Nanobody design against a Nocardioidaceae cyclic nucleotide-binding protein

The target was a cyclic nucleotide-binding domain-containing protein from Nocardioidaceae, possibly a single domain of it.

Target sequence: MSDTDHDLAALPGIGTLPAQTLRRVSELGRSLRIPADWTPIHQSEPADKAYLVLSGHLDVVRDGERVARLGPGSLAGEMGLVDHRLRNARLTTTDPVRVLAWTKEDFARLRRDLPDFDEHVRHVAQDRHHDNAS

Starting nanobody, numbered sequentially along the chain: DVQLQESGGGSVQAGGSLTLSCTASGLVDKIEMMGWYRQAPGKERELIATIIGEILRMYKDSVQGRFIITRDNTGDNTKSTVTLQMNRLKPEDTAVYYCNTEVEKKFRETWGQGTRVTVSS

A model of the two together, with the target as the first chain:
């Protein structure tokens, strides 16, 4: 039982997944503290990473305008990982943020191996794609 | 029990480039994360670039697009090298640059001497 496992279970949305699923999610992930004024995902970068917000917020910026703010429990980069060719927005920090991060390969492995996690990711990507298209 | 050596610092004019190098030896196959930090006199040390594994990279906004972190391991797991290519350098990039690493989920508690970068206008 790790601190990251407990952190995941307390998160909205993803925290409703089975404990076995959350353990695998945390095992392949890497906990990071991102300082203020960083850009973890640039708008034109290759689709090569995914983040789960553990605490703090990621600002989603498109064409210089903040279009969303992702709080704890939110997945970031999932639209770009679903569409392997492009990311559709820049993610930035204005305050420190803790995230759980994965490489593209490990994130794909989690989705392949854990149907409940894959369904969650698809649901989030579908909702976020609708919001971003407006 | 990882040993780190920073190198590559020097003096350049604004707009110039430098490549910093950090060579890790010892238990390099257990290095999960390496990062570059910098510290100007009287300021706190700040993380400016990090690499997890060999491909997951993040940068502080002030260096994004100008600095590139890469990691290369030797095939026998005795050395790992992380470089920081610094382009279009500005006077505010003047600092002592340090690398550090996480092994088995634990950062090294000590810092090396670092390598000084001076950018004059």
């Amino acid at each position: 039982m790790s601190d990251t496992d407990h952190d995941l279970a307390a998160l909205p949305g993803i925290g409703t997944l089975p404990a076995q699923t959350l353990r695998r999610v945390s095992e392949l992930g890497r906990s990071l503290r991102i300082p203020a004024d960083w850009t973890p995902i640039h708008q034109s970068e290759p689709a090569d990473k995914a983040y789960l917000v553990l605490s703090g917020h990621l600002d989603v910026v498109r064409d210089g305008e903040r279009v969303a703010r992702l709080g704890p429990g939110s997945l970031a980069g999932e639209m770009g990982l679903v569409d392997h060719r492009l990311r559709n927005a820049r993610l930035t920090t204005t305050d420190p943020v803790r995230v759980l991060a994965w490489t593209k390969e490990d994130f794909a492995r989690l989705r392949r191996d854990l149907p409940d996690f894959d369904e969650h990711v698809r649901h989030v990507a579908q909702d976020r794609h609708h919001d971003n298209a407006s | 029990d990882v040993q780190l050596q920073e190198s590559g610092g020097g003096s350049v004019q604004a707009g110039g480039s430098l490549t910093l190098s950090c060579t890790a030896s010892g238990l390099v196959d257990k290095i999960e994360m390496m990062g570059w930090y910098r510290q100007a006199p009287g300021k706190e040390r700040e993380l400016i670039a990090t690499i997890i594994g060999e491909i997951l990279r993040m940068y502080k906004d002030s260096v994004q697009g100008r600095f590139i972190i890469t990691r290369d391991n030797t095939g026998d797991n005795t050395k790992s090298t992380v470089t920081l290519q610094m382009n279009r350098l500005k006077p505010e990039d003047t600092a002592v640059y340090y690398c550090n690493t996480e092994v088995e989920k634990k950062f090294r508690e000590t810092w090396g001497q670092g390598t000084r970068v001076t950018v004059s206008s």

All structures and binding outcomes here were computational predictions, and none was measured.

The first mutant carried I52S and Y59L in the nanobody's CDR2. Its parent, the starting design, had no reliable pose, so neither old residue had known contacts. The pair was predicted to be damaging. The mutant could not be placed reliably either, leaving the loss unexplained.

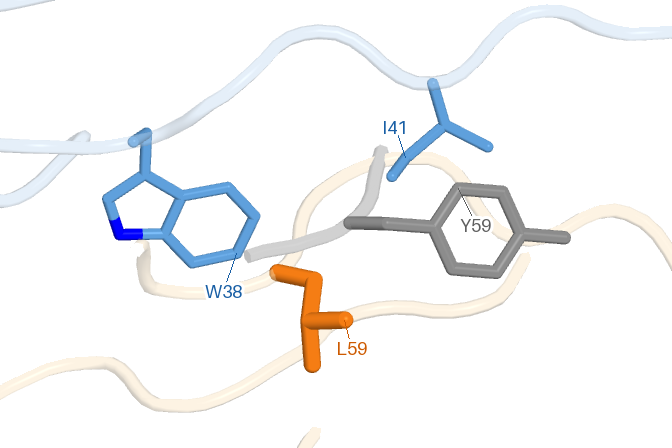
Y59L (old side chain gray, new orange) is shown with target W38 and I41 (blue). The close-ups each come from a single predicted structure, whose polar contacts are dashed; the text counts only contacts that most of the models share.

I55V and L56M also altered CDR2 residues whose contacts were unknown. Together they were predicted to be advantageous, and this mutant became the parent. A defined pose emerged, with V55 grazing target D48 and M56 resting against target K49, W102 and T103. Flexible methionine may have fitted that surface better than branched leucine, though either change could have been responsible.

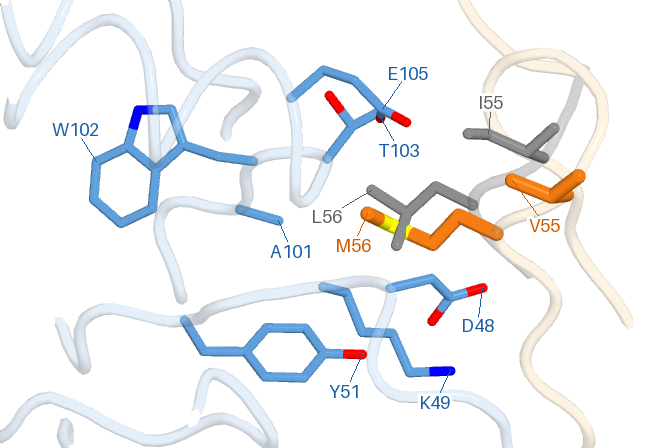
L56M and I55V are shown with target D48, K49, W102 and T103.

R57N and Y59E replaced two lightly engaged CDR2 residues: R57 brushed target K49, and Y59 brushed target W38 and T39. The prediction was that they were severely damaging. No dependable pose remained. One possibility was that a carboxylate made a poor substitute for an aromatic ring beside the target's tryptophan.

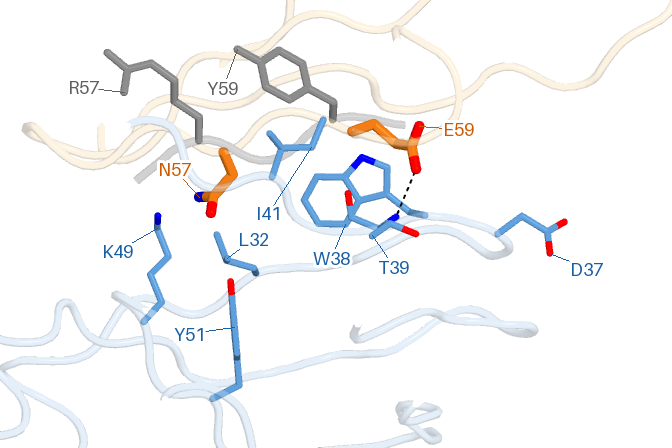
R57N and Y59E are shown with target W38, T39 and K49.

Y59G removed the same ring, while K105E reversed the charge of a CDR3 residue with no consistent target contact. This mutant, too, was predicted to be severely damaging, and its placement became uncertain. Glycine may have loosened CDR2, but the charge reversal could also have contributed.

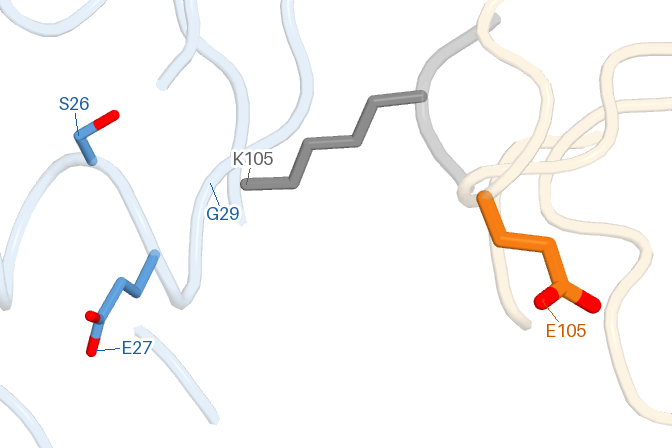
K105E, laid onto the parent's pose, is shown with target S26, E27 and G29.

Next came E32N in CDR1, where the glutamate lay against target R30, and M56F, where the methionine met target K49, W102 and T103. These changes were predicted to be tolerated, with about the same result as the parent, which was kept. N32 only skimmed R30, while F56 contacted target K49, Y51, A101 and T103. The site evidently had room for a ring, although a gain at one position might have hidden a loss at the other.

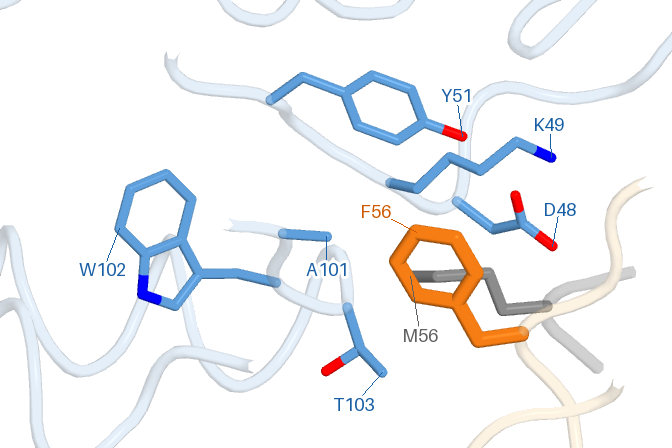
M56F is shown with target K49, Y51, A101 and T103.

In CDR2, I52D replaced an isoleucine packed against target R30 and L32, and V55Y enlarged the valine at the edge of target D48. The combination was predicted to be damaging and gave no clear pose. Aspartate might have paired with R30, but would have been a poor neighbor for nonpolar L32; the tyrosine may also have been too bulky.

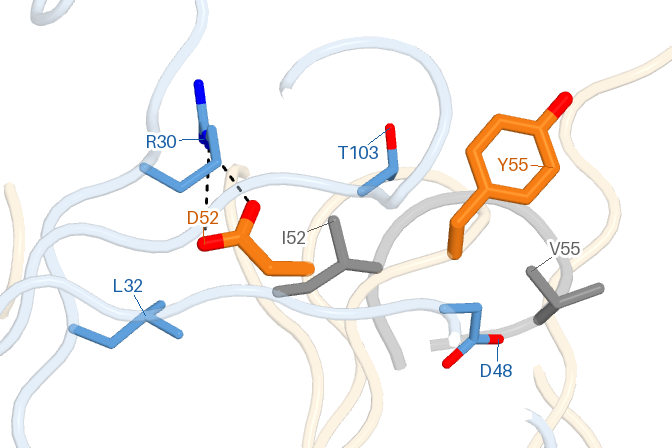
I52D and V55Y are shown with target R30, L32 and D48.

R57K kept a positive charge beside target K49, and Y59E again replaced the ring near target W38 and T39. The calculations predicted a damaging effect, with no trustworthy pose. Glutamate at 59 had now fared poorly with two different partners, making it the likelier cause.

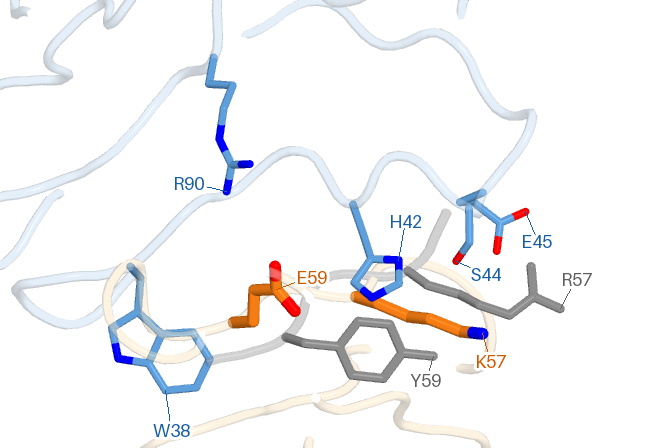
R57K and Y59E are shown with target W38, H42 and E45.

Another mutant combined M58R, at a CDR2 methionine nestled against target I34, W38 and P40, with Y59V, which shrank the neighbor that skirted W38 and T39. It was predicted to be severely damaging. The complex lost its defined arrangement, plausibly because arginine brought a charge into a hydrophobic patch, though the missing ring may have mattered too.

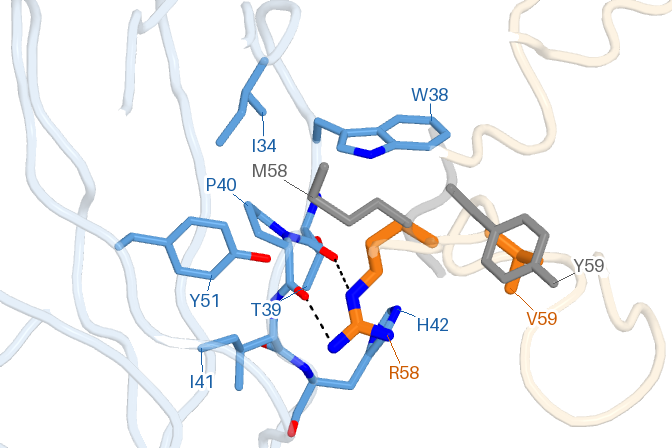
M58R and Y59V are shown with target I34, W38, T39 and P40.

E32R and I52L changed two residues that leaned on target R30, with I52 also reaching target L32. This pairing was predicted to be damaging and left the pose unresolved. Repulsion between the new arginine and R30 was a reasonable explanation, but leucine's different branching could not be excluded.

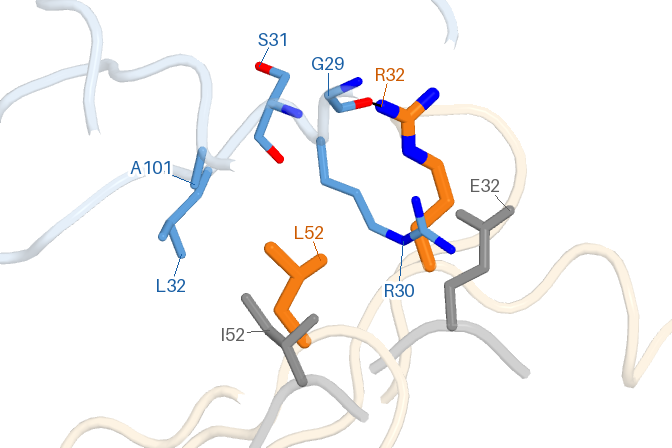
E32R and I52L are shown with target R30 and L32.

M56S shortened the side chain lying on target K49, W102 and T103, and K105R altered the CDR3 lysine that lacked a regular partner. A damaging effect was predicted. Without a reliable pose the cause was uncertain, but serine probably offered too little surface to replace methionine's packing.

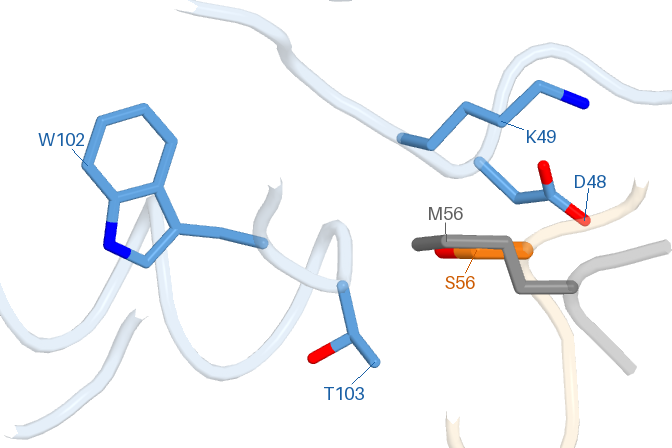
M56S is shown with target D48, K49, W102 and T103.

I52L, at the contact with target R30 and L32, was then paired with Y59R, beside target W38 and T39. The mutant was predicted to be damaging and could not be positioned with confidence. Both positions may have been sensitive to shape, since even leucine had now appeared in two setbacks at 52.

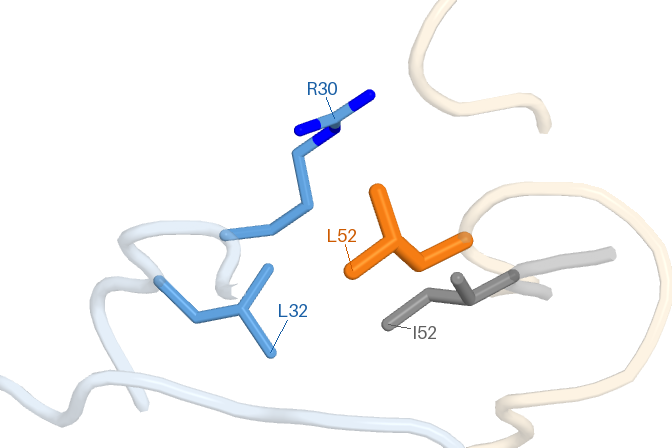
I52L is shown with target R30 and L32.

The same Y59R change accompanied E102K, at a CDR3 glutamate that just reached target S31. These were predicted to be severely damaging, again without a settled pose. Besides removing the ring, they made the binder more positive, which may have suited a surface bearing target R30 and K49 poorly.

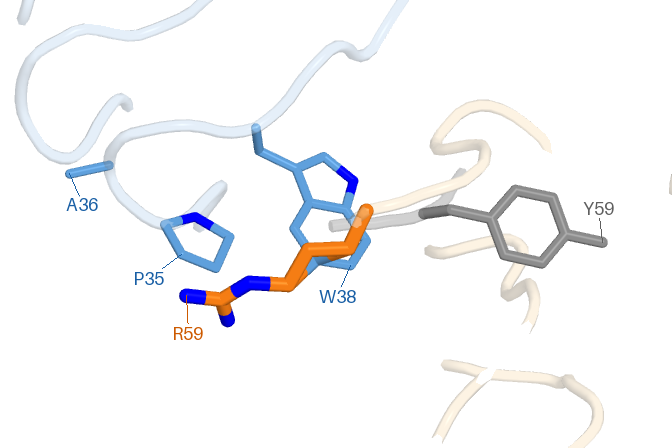
Y59R is shown with target P35, A36 and W38.

T50V replaced a CDR2 threonine with no persistent target contact, and R57N replaced the arginine that brushed target K49. The pair was predicted to be strongly advantageous and became the new parent. V50 packed against target W38 and the backbone of N57 hydrogen-bonded to K49, while I52 lost its contact with target L32. Exchanging a hydroxyl for a methyl probably suited the tryptophan, and removing arginine may have eased repulsion from K49. Neither change was isolated, but the result suggested that R57N's earlier setback owed more to Y59E.

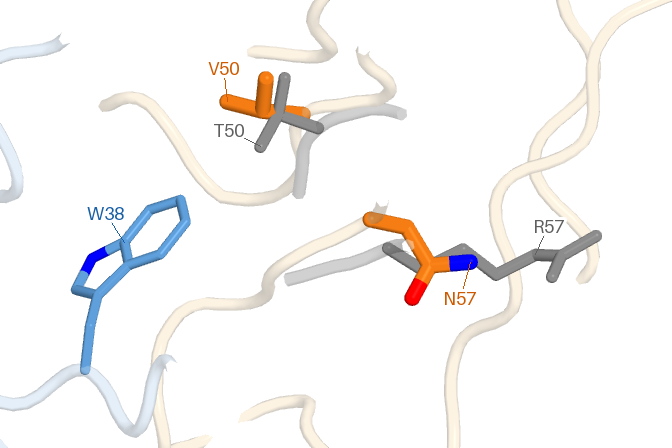
R57N and T50V are shown with target W38.

On this parent, M56Y replaced the methionine against target K49, W102 and T103, and Y59L replaced the ring bordering target W38 and T39. They were predicted to be severely damaging. The pose shifted, leaving Y56 on K49 alone and L59 just touching W38. N57 lost its hydrogen bond, and M58 lost its packing on target L32. Since phenylalanine had been accommodated at 56, the extra hydroxyl or the leucine seemed more suspect than ring size.

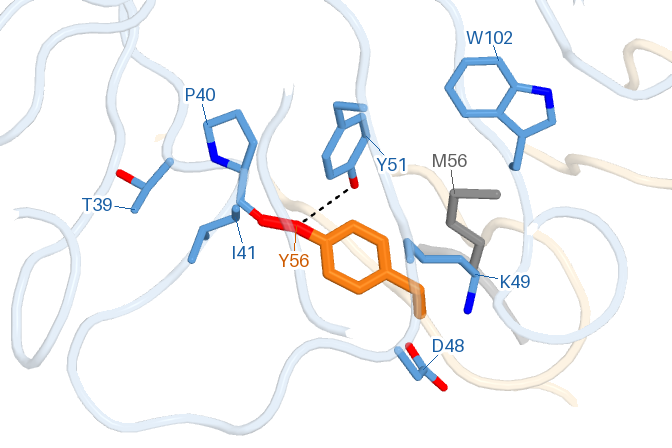
M56Y is shown with target D48, K49, Y51 and W102.

Y59L, at that same W38 and T39 edge, was also tried with E54G, at a CDR2 residue with no stable target contact. The predicted effect was severely damaging. G54 remained unengaged and L59 grazed only W38, while binder E102 gained a salt bridge to target R30. These contacts did not explain so large a loss, although the recurrence of Y59L implicated it.

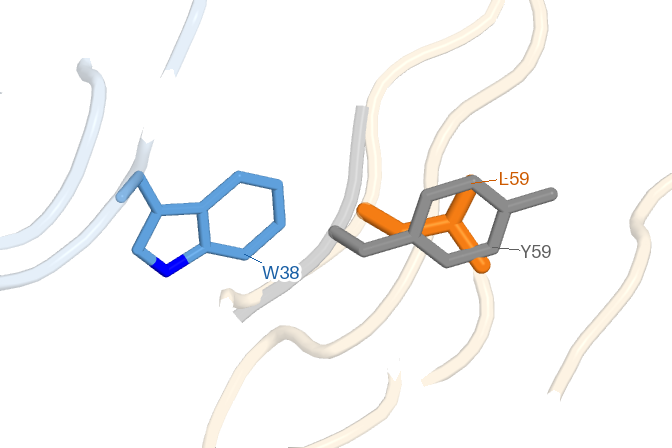
Y59L is shown with target W38.

M56T shortened the residue on target K49, W102 and T103, while Y59F removed the hydroxyl from the ring near target W38 and T39. This mutant was predicted to be advantageous and replaced the parent. T56 still packed on K49 and hydrogen-bonded to the backbone of target D48, and F59 kept the tyrosine's light contacts. Elsewhere, binder I52 reached target T103, K105 hydrogen-bonded to the backbone of target E27, and E102 took over from E32 in the salt bridge with target R30. Threonine may have combined a hydrogen bond with packing that serine could not supply, though Y59F may have shared the credit.

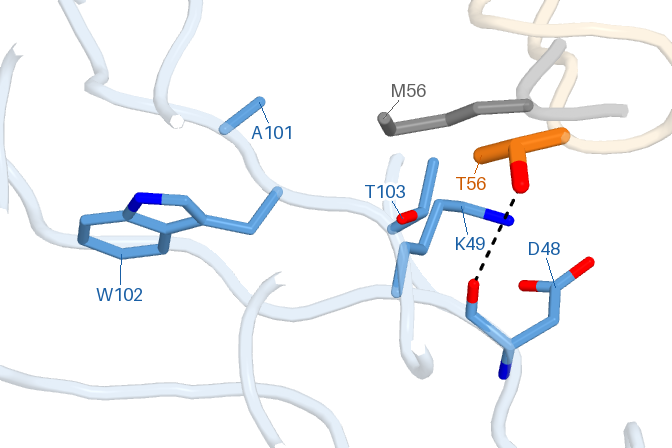
M56T is shown with target D48, K49, W102 and T103.

That mutant was the best overall. It carried T50V, I55V, L56T, R57N and Y59F, had a confidently modelled interface, and was predicted to bind far better than the start.

Final sequence: DVQLQESGGGSVQAGGSLTLSCTASGLVDKIEMMGWYRQAPGKERELIAVIIGEVTNMFKDSVQGRFIITRDNTGDNTKSTVTLQMNRLKPEDTAVYYCNTEVEKKFRETWGQGTRVTVSS

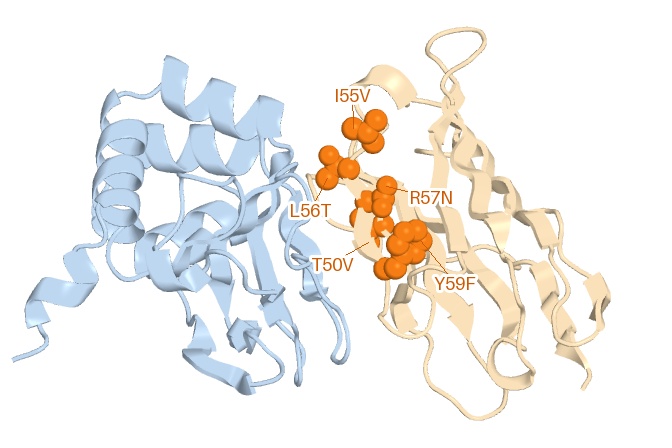
The final complex is shown with the target pale blue, the binder pale orange and the changed side chains as orange spheres.

Overall, the predictions favored nonpolar cover for the target's strand residues L32, I34 and Y51 and its loop residue W38. Binder V50 and M58 supplied much of it, helped by L47 and K60 on W38 and F107 on L32. Near target D48 and K49, they favored uncharged residues at 56 and 57, with methionine packing or threonine packing and hydrogen bonding at 56. Target R30 was best served with acidic E32 and E102 retained. Binder K105 made backbone hydrogen bonds with target E27 and S31, and K106 formed a salt bridge with target D3. Framework D61 and Q64, never varied, hydrogen-bonded to the target loop at D37, T39 and H42.

The predictions also favored isoleucine at 52 and an aromatic ring at 59, where every nonaromatic replacement accompanied a loss despite the position's slight contacts. They disfavored positive charge at 32, 58 or 102, and serine or tyrosine at 56. Because every mutant carried paired changes, each of these preferences remained an inference.